The target is a YlxP-like protein from the Terrabacteria group.

Target sequence: MVVGIAEIRLLLPGPRSLKEKRRILRSLVDRIRVRYHVAVAEVGDQNLWNRATVGVACVSNEAAHAHQILGHVLHFVESNGEVEVDRVEVRLA

Starting nanobody, numbered sequentially along the chain: QVQLVETGGGLVQAGGSLRLSCAASGNINSNFIIGWFRQAPGKQRELVAAISSKGTLMYADSVKGRFTISRDNTKGSVYLQMNSLKPEDTAVYYCAALNEDILGRDGIYWGRGTQVTVSS

The predicted pose of the binder on its target:
């Protein structure tokens, strides 16, 4: 059993309040969960308007498949017009 | 179909450097995450580094700060600069292209691999 883990650090240039940021992140996080069936949540920078850190975890029996899922999640996030991906760190557990 | 060819593997002493190259051909376009996986004996194939179609870099924790991935957009080639090599980096290194829209085996293309051996 392999657990794929990604931390995706985001920049959000648009929001003017934490409420606006949280609406964007809730929508993004919910769509990731539904589309990819992964564990996903905002895990850092919760009190900043212009930044967020999203954690993603998936289970597989193959490391390559776990990384493929994380890559698809990254592509989905990169296609969101309200966030910019700053950096991504990946690991297996 | 996508075809991937790795070059640059070899034997190197610990602390040394190697540069791997991956030449991609076929129907490769801007839809792929391209990168490097490695497999040591008795272990599963694991990600080393990758670059998305939009240029986002991904690194395994074990190589962060030592390895650098880059891409030549004009040739569709991807490079892995490996510095400060350790015996633990000994593995077969595979270039891979991961389709950003297709999951499963049909969404991954693999090269044949190149051996990297780091002696102490």
């Amino acid at each position: 059993m392999v657990v794929g883990i990604a931390e995706i650090r985001l920049l959000l240039p648009g929001p003017r309040s934490l409420k606006e940021k949280r609406r964007i992140l809730r929508s993004l996080v919910d769509r990731i969960r539904v589309r990819y069936h992964v564990a996903v949540a905002e895990v850092g920078d919760q009190n900043l308007w212009n930044r967020a850190t999203v954690g993603v975890a998936c289970v597989s029996n193959e490391a390559a498949h776990a990384h493929q899922i994380l890559g698809h999640v990254l592509h989905f996030v990169e296609s969101n017009g309200e966030v910019e991906v700053d950096r991504v760190e990946v690991r297996l557990a | 179909q996508v075809q991937l060819v790795e070059t640059g593997g070899g034997l190197v002493q610990a602390g040394g450097s190697l540069r791997l190259s991956c030449a991609a051909s076929g129907n490769i376009n801007s839809n792929f995450i391209i990168g490097w996986f490695r497999q040591a004996p008795g272990k599963q194939r694991e990600l080393v580094a990758a670059i998305s179609s939009k240029g986002t870099l991904m690194y395994a924790d074990s190589v962060k700060g030592r390895f650098t991935i880059s891409r030549d957009n004009t040739k569709g080639s991807v490079y892995l600069q490996m510095n400060s090599l350790k015996p633990e980096d000994t593995a077969v290194y595979y270039c891979a292209a991961l389709n950003e829209d297709i999951l499963g085996r049909d969404g991954i293309y693999w090269g044949r691999g190149t051996q990297v051996t780091v002696s102490s």

All structures and binding outcomes here come from computed predictions, not from measurements.

What happens when the nanobody's leucine 103 is changed to glutamate? This CDR3 leucine rests against target Gln68, Ile69 and His72.

Result: The predicted effect is positive, and the mutant becomes the parent sequence. Glu103 keeps only the His72 contact, and the binder's Ile102 loses a backbone hydrogen bond to target Gln68. The contacts do not explain the gain, though a charged side chain may suit these partly polar surroundings.

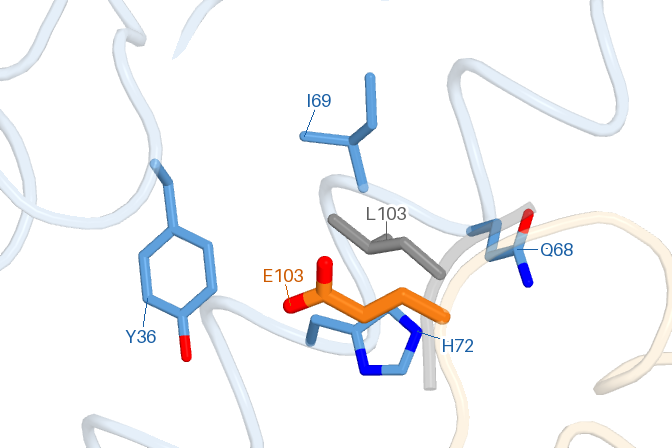
Leucine 103 to glutamate near target Tyr36, Gln68, Ile69 and His72, with the old side chain gray, the new one orange and target residues blue. Each close-up shows one of several predicted models, with close polar atoms joined by dashes; some don't hold up in repeat predictions, and the text doesn't count them.

How does aspartate 106 to serine fare? Asp106, also in CDR3, has no lasting contact with the target.

Result: The modelled interface improves, and the substitution is kept. Ser106 lies against target His72 and hydrogen-bonds to it, while the binder's Phe32 gains contact with His72 and His75. A small, neutral hydroxyl probably fits beside the histidine ring more easily than a carboxylate.

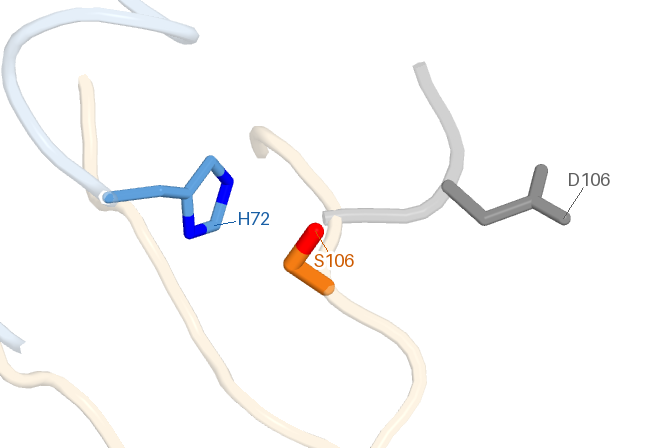
Aspartate 106 to serine beside target His72.

What does isoleucine 33 to aspartate do? In CDR1, Ile33 sits against Gly71 on a target helix.

Result: The mutant is predicted to bind far worse, with no reliable placement on the target, and is dropped. Glycine leaves a shallow hollow that a nonpolar side chain can cover. Aspartate would likely bury a charge there without a partner.

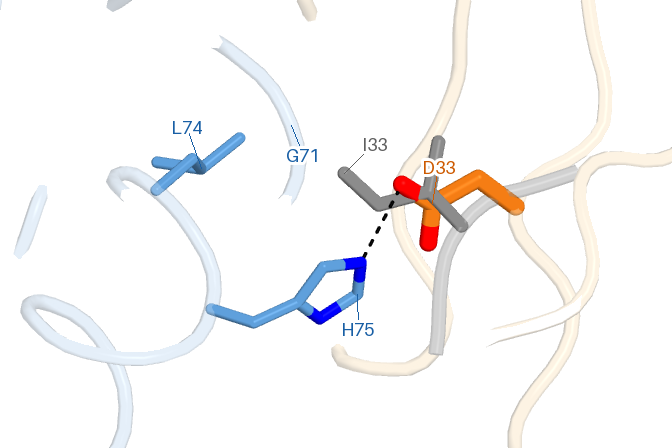
Isoleucine 33 to aspartate near target Gly71, Leu74 and His75.

What follows from serine 106 to arginine? The serine touches and hydrogen-bonds to target His72.

Result: This substitution is computed to be strongly unfavorable, and Ser106 stays. No convincing complex emerges, so the cause is uncertain, but a long, positive side chain may crowd the histidine.

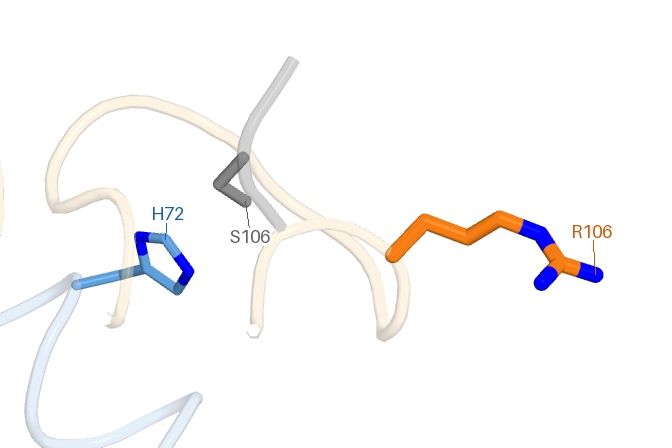
Serine 106 to arginine, overlaid on the parent's pose beside target His72.

How does the design respond to glutamate 100 to asparagine? Glu100, in CDR3, only grazes target His75.

Result: Predicted binding is reduced, so the parent sequence stands. Asn100 settles against His75, but the binder's Phe32 leaves both His72 and His75. Losing that aromatic contact may outweigh small gains elsewhere.

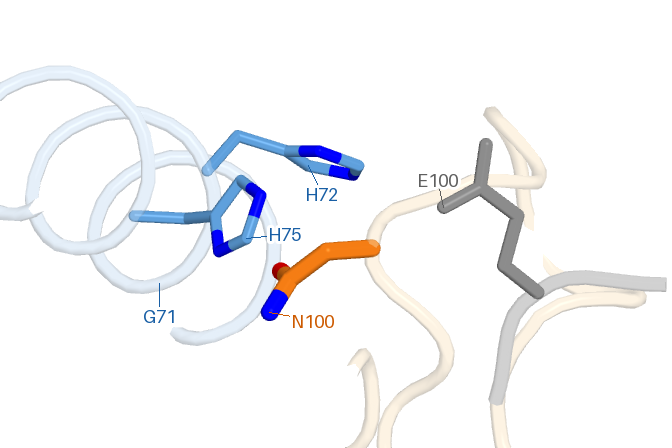
Glutamate 100 to asparagine near target Gly71, His72 and His75.

What is the effect of leucine 98 to proline? This CDR3 leucine contacts target Gln68 and Gly71.

Result: The predicted effect is strongly negative, leaving no dependable binding position, and Leu98 is retained. Proline has a shorter reach and lacks a backbone NH, so it plausibly distorts the base of the loop.

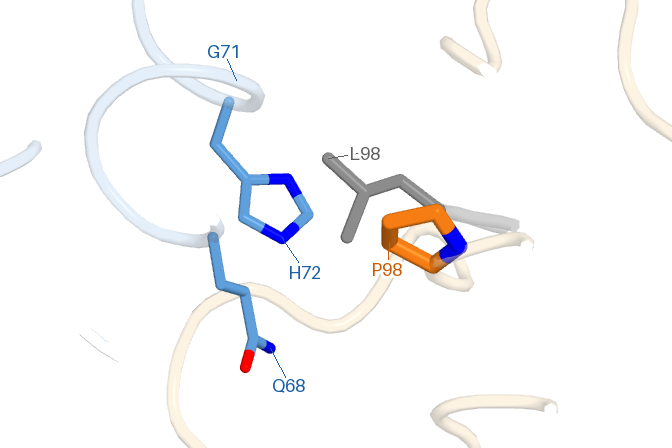
Leucine 98 to proline, overlaid on the parent's pose near target Gln68, Gly71 and His72.

What happens with phenylalanine 32 to isoleucine, leucine 98 to isoleucine and isoleucine 108 to methionine together? On the target, Phe32 touches His72 and His75, Leu98 touches Gln68 and Gly71, and Ile108 touches Gln68.

Result: Predicted binding is essentially unchanged, and the mutant is not adopted. Ile32 keeps both histidines, Ile98 meets Gln68 and His72, and Met108 shifts to target Ala64. The binder's Ser106 loses its hydrogen bond. These nonpolar exchanges seem to rearrange the packing without net benefit.

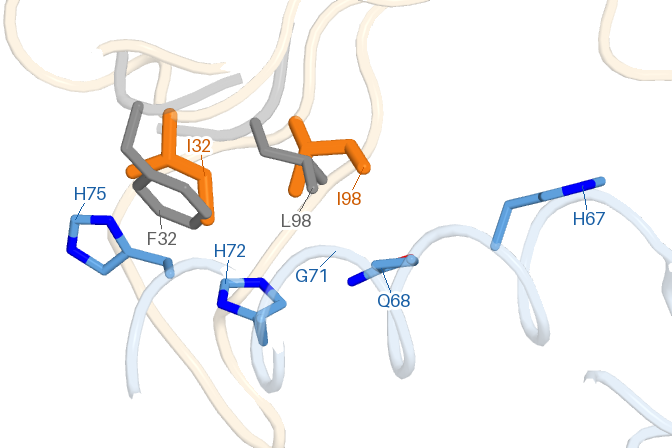
Leucine 98 to isoleucine and phenylalanine 32 to isoleucine near target Gln68, Gly71, His72 and His75.

How do lysine 54 to phenylalanine, glutamate 100 to asparagine and glycine 107 to leucine fare in combination? Lys54, in CDR2, lies against target Glu78 and hydrogen-bonds to its backbone. Glu100 and Gly107 merely brush target His75 and Gln68, respectively.

Result: The modelled interface deteriorates sharply, no trustworthy arrangement is found, and the mutant is discarded. Phenylalanine cannot supply lysine's side-chain hydrogen bond, and leucine may strain the loop where glycine allowed flexibility. The blame cannot be assigned to one substitution.

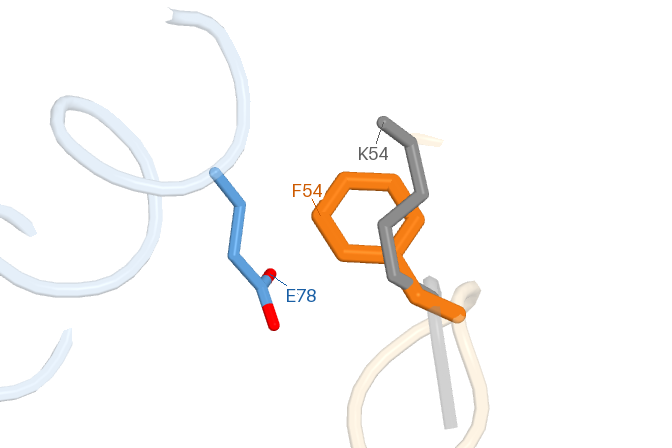
Lysine 54 to phenylalanine, overlaid on the parent's pose beside target Glu78.

What comes of combining leucine 98 to isoleucine, glutamate 100 to asparagine and glycine 104 to aspartate? Leu98 contacts target Gln68 and Gly71, Glu100 skims His75, and Gly104 has no persistent partner.

Result: The mutant is predicted to bind better and becomes the parent sequence. Ile98 stays on Gln68, to which the Asp104 backbone now hydrogen-bonds. Asn100 touches target His72 and His75 and hydrogen-bonds to His72. The binder's Asn31 bonds to His75, while Phe32 withdraws and Ser106 loses its hydrogen bond. A new polar network around the histidines may explain the gain. Asn100 alone was unfavorable, so any benefit from it appears to depend on its neighbors.

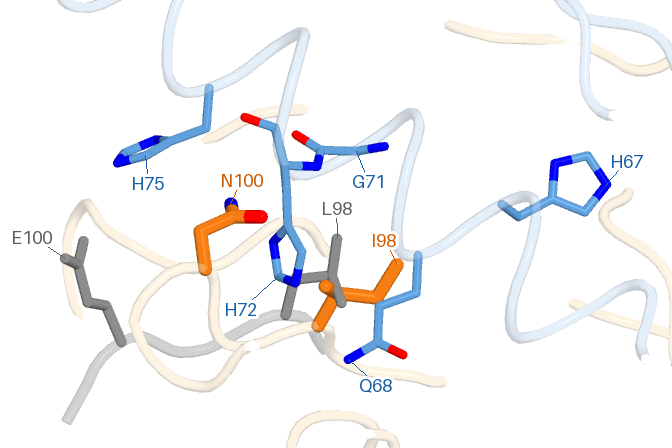
Leucine 98 to isoleucine and glutamate 100 to asparagine near target Gln68, Gly71, His72 and His75.

What about isoleucine 34 to leucine with isoleucine 108 to methionine? Ile34, in CDR1, makes no regular target contact, while Ile108, in CDR3, rests on target Ala64 and Gln68.

Result: The pair is computed to be favorable, and both are carried forward. Leu34 remains away from the target, and Met108 touches only Gln68. With no new contacts to account for the gain, a subtle adjustment of the nanobody's own packing is one possibility.

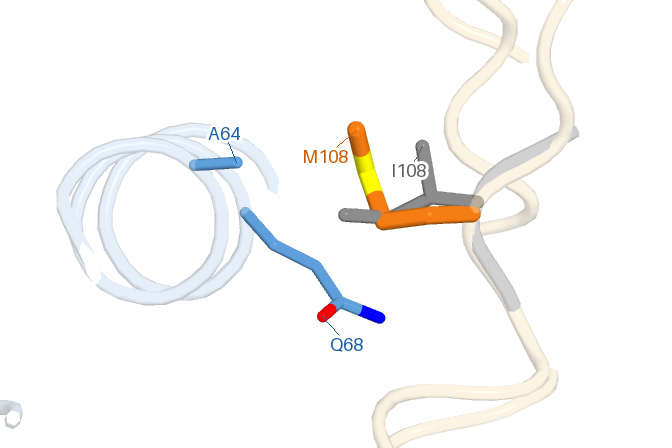
Isoleucine 108 to methionine near target Ala64 and Gln68.

What does threonine 56 to leucine do? In CDR2, Thr56 contacts target Leu74 and Val88 and hydrogen-bonds to Glu78.

Result: Predicted binding is greatly reduced, and Thr56 stays. Leu56 holds only the Val88 contact. Threonine probably suits this spot because its methyl group can meet nonpolar residues while its hydroxyl serves Glu78, a bond leucine cannot make.

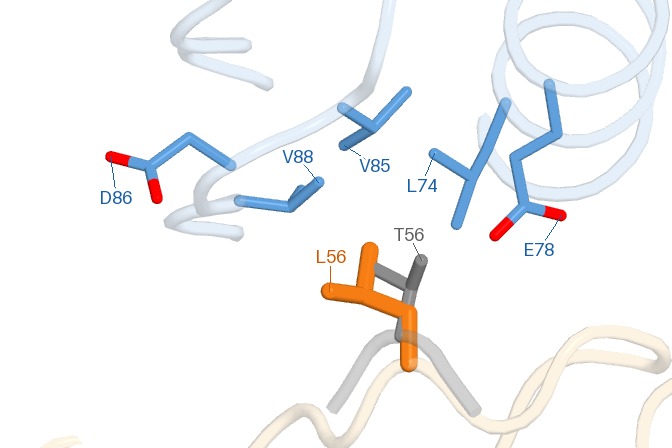
Threonine 56 to leucine near target Leu74, Glu78, Val85 and Val88.

How does the design respond to leucine 57 to tyrosine, asparagine 100 to isoleucine and arginine 105 to threonine? Leu57 grazes target Val88, and Asn100 engages His72 and His75. Arg105, in CDR3, hydrogen-bonds to target Asn61 and His65, lies against His65 and forms a salt bridge with Glu62.

Result: The predicted effect is strongly negative, and none of these is kept. Tyr57 still hardly reaches Val88. Ile100 touches His75 and bonds to His72 through its backbone, while the binder's Asn31 leaves His75. Thr105 retains only the packing on His65. Losing the arginine's polar links is a likely cost, though it is not tested separately.

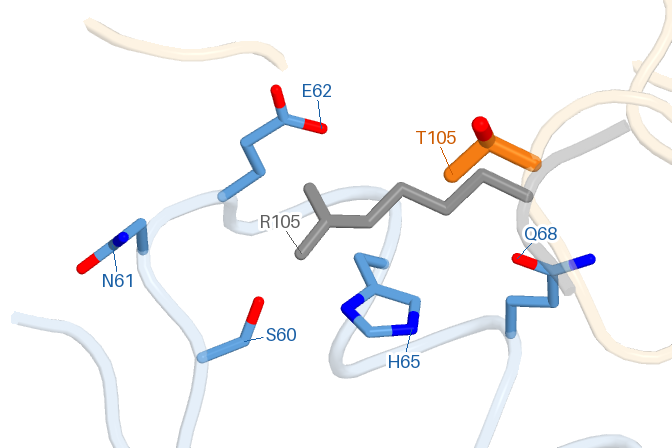
Arginine 105 to threonine near target Asn61, Glu62 and His65.

What follows from isoleucine 98 to valine, asparagine 99 to threonine and aspartate 104 to arginine? Ile98 rests on target Gln68, Asn99 brushes His72, and the Asp104 backbone hydrogen-bonds to Gln68.

Result: This mutant is predicted to bind much worse and is set aside. Val98 scarcely reaches Gln68, Thr99 remains marginal, and Arg104 makes no stable contact. The binder's Asn31 also loses its bond to target His75. Together, the substitutions appear to loosen CDR3's hold on the helix.

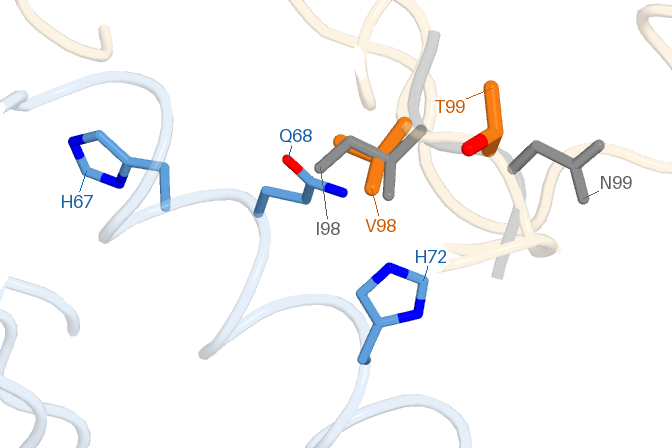
Isoleucine 98 to valine and asparagine 99 to threonine near target His67, Gln68 and His72.

What is the effect of isoleucine 33 to threonine? Ile33 still covers target Gly71.

Result: The modelled interface deteriorates, so isoleucine remains. Thr33 has no consistent target contact, and the binder's Asn31 loses target His75. Considered with the aspartate mutant, this suggests that the position needs both reach and nonpolar character.

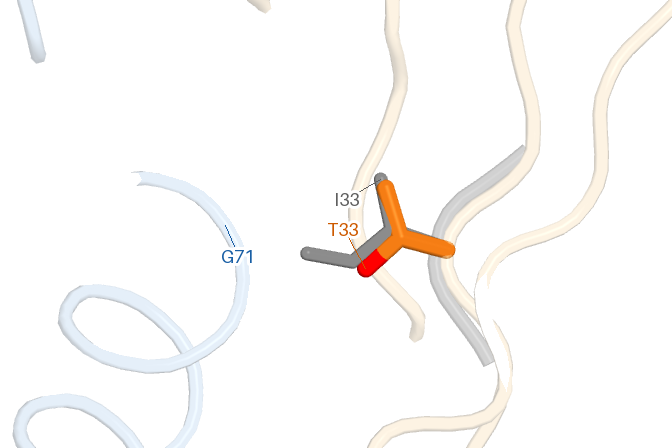
Isoleucine 33 to threonine beside target Gly71.

What happens with tyrosine 59 to arginine? Tyr59, in CDR2, makes only glancing contact with Val90 on a target strand.

Result: Predicted binding is improved, and the mutant becomes the parent sequence. The Arg59 backbone hydrogen-bonds to the backbones of target Val88 and Val90, and the binder's Leu57 pairs similarly with Val88. The binder's Leu47 adds a backbone bond to target His67. The gain probably reflects strand pairing between the proteins, although these contacts do not show why arginine encourages it.

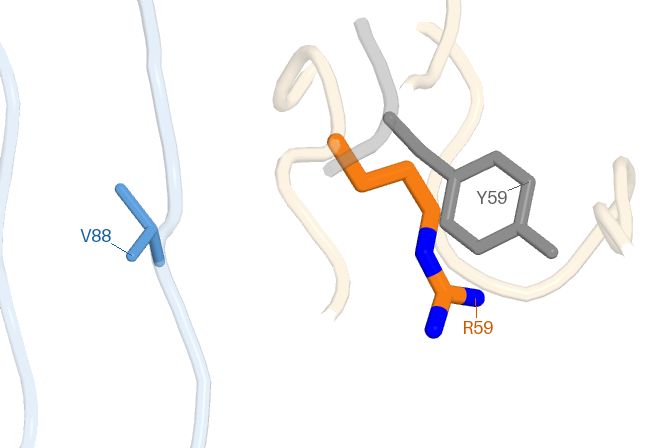
Tyrosine 59 to arginine beside target Val88.

How does threonine 56 to proline fare? Thr56 now touches target Leu74 and Val85 and keeps its hydrogen bond to Glu78.

Result: The substitution is computed to be unfavorable and is not retained. Pro56 falls out of steady contact, and the binder's Leu47 loses its bond to target His67 and its contact with Val90. Like leucine, proline lacks a hydroxyl for Glu78, which may explain why both fare worse.

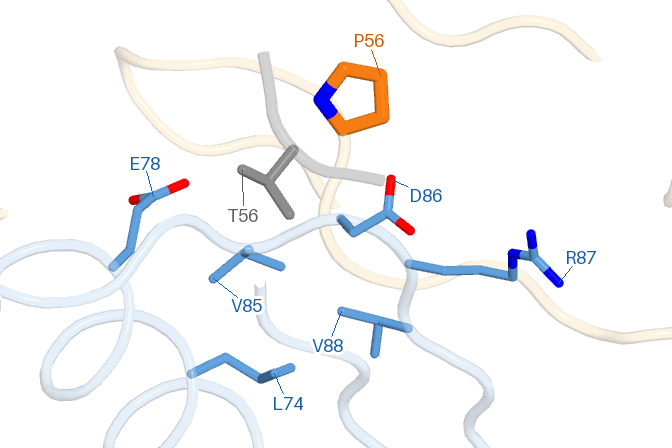
Threonine 56 to proline near target Leu74, Glu78, Val85 and Val88.

The best design overall is the Arg59 mutant, which also carries Leu34, Ile98, Asn100, Glu103, Asp104, Ser106 and Met108. Its interface is modelled with confidence, and it is predicted to bind far better than the starting nanobody.

Final sequence: QVQLVETGGGLVQAGGSLRLSCAASGNINSNFILGWFRQAPGKQRELVAAISSKGTLMRADSVKGRFTISRDNTKGSVYLQMNSLKPEDTAVYYCAAINNDIEDRSGMYWGRGTQVTVSS

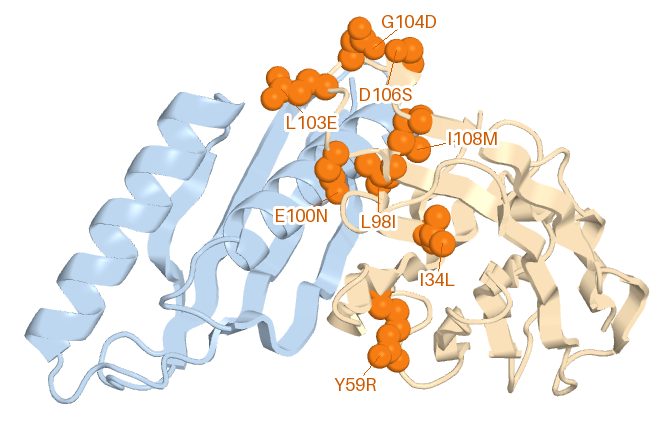
The final complex, with the target pale blue, the binder pale orange and side chains that differ from the start as orange spheres.

Against this target, the predictions favor a binder that covers the helix from Ala64 to Glu78 and pairs with the neighboring strand at Val88 and Val90, here through the backbones of binder residues 57, 59 and 61. Nonpolar side chains suit the middle of the site: Ile33 over target Gly71, Met58 against Leu70, Leu74 and Val88, and Ile98 and Met108 along Gln68. Framework residues Phe37, Leu47 and Trp110 cover the area around target Ala64 and His67.

Around this core, the models favor polar partners. The binder's Asn31 and Asn100 meet target His75 and His72, while Ser52, Lys54 and Thr56 hydrogen-bond to target Glu78. The binder's Arg105, Lys64 and Glu103 form salt bridges with target Glu62, Glu89 and Arg35, respectively.

The predictions disfavor small polar or charged residues at binder position 33, loss of the hydroxyl at 56, proline at 98, and arginine in place of the small serine at 106. Removing Lys54 or Arg105, or putting arginine at 104, also looks risky, though each is seen only alongside other substitutions.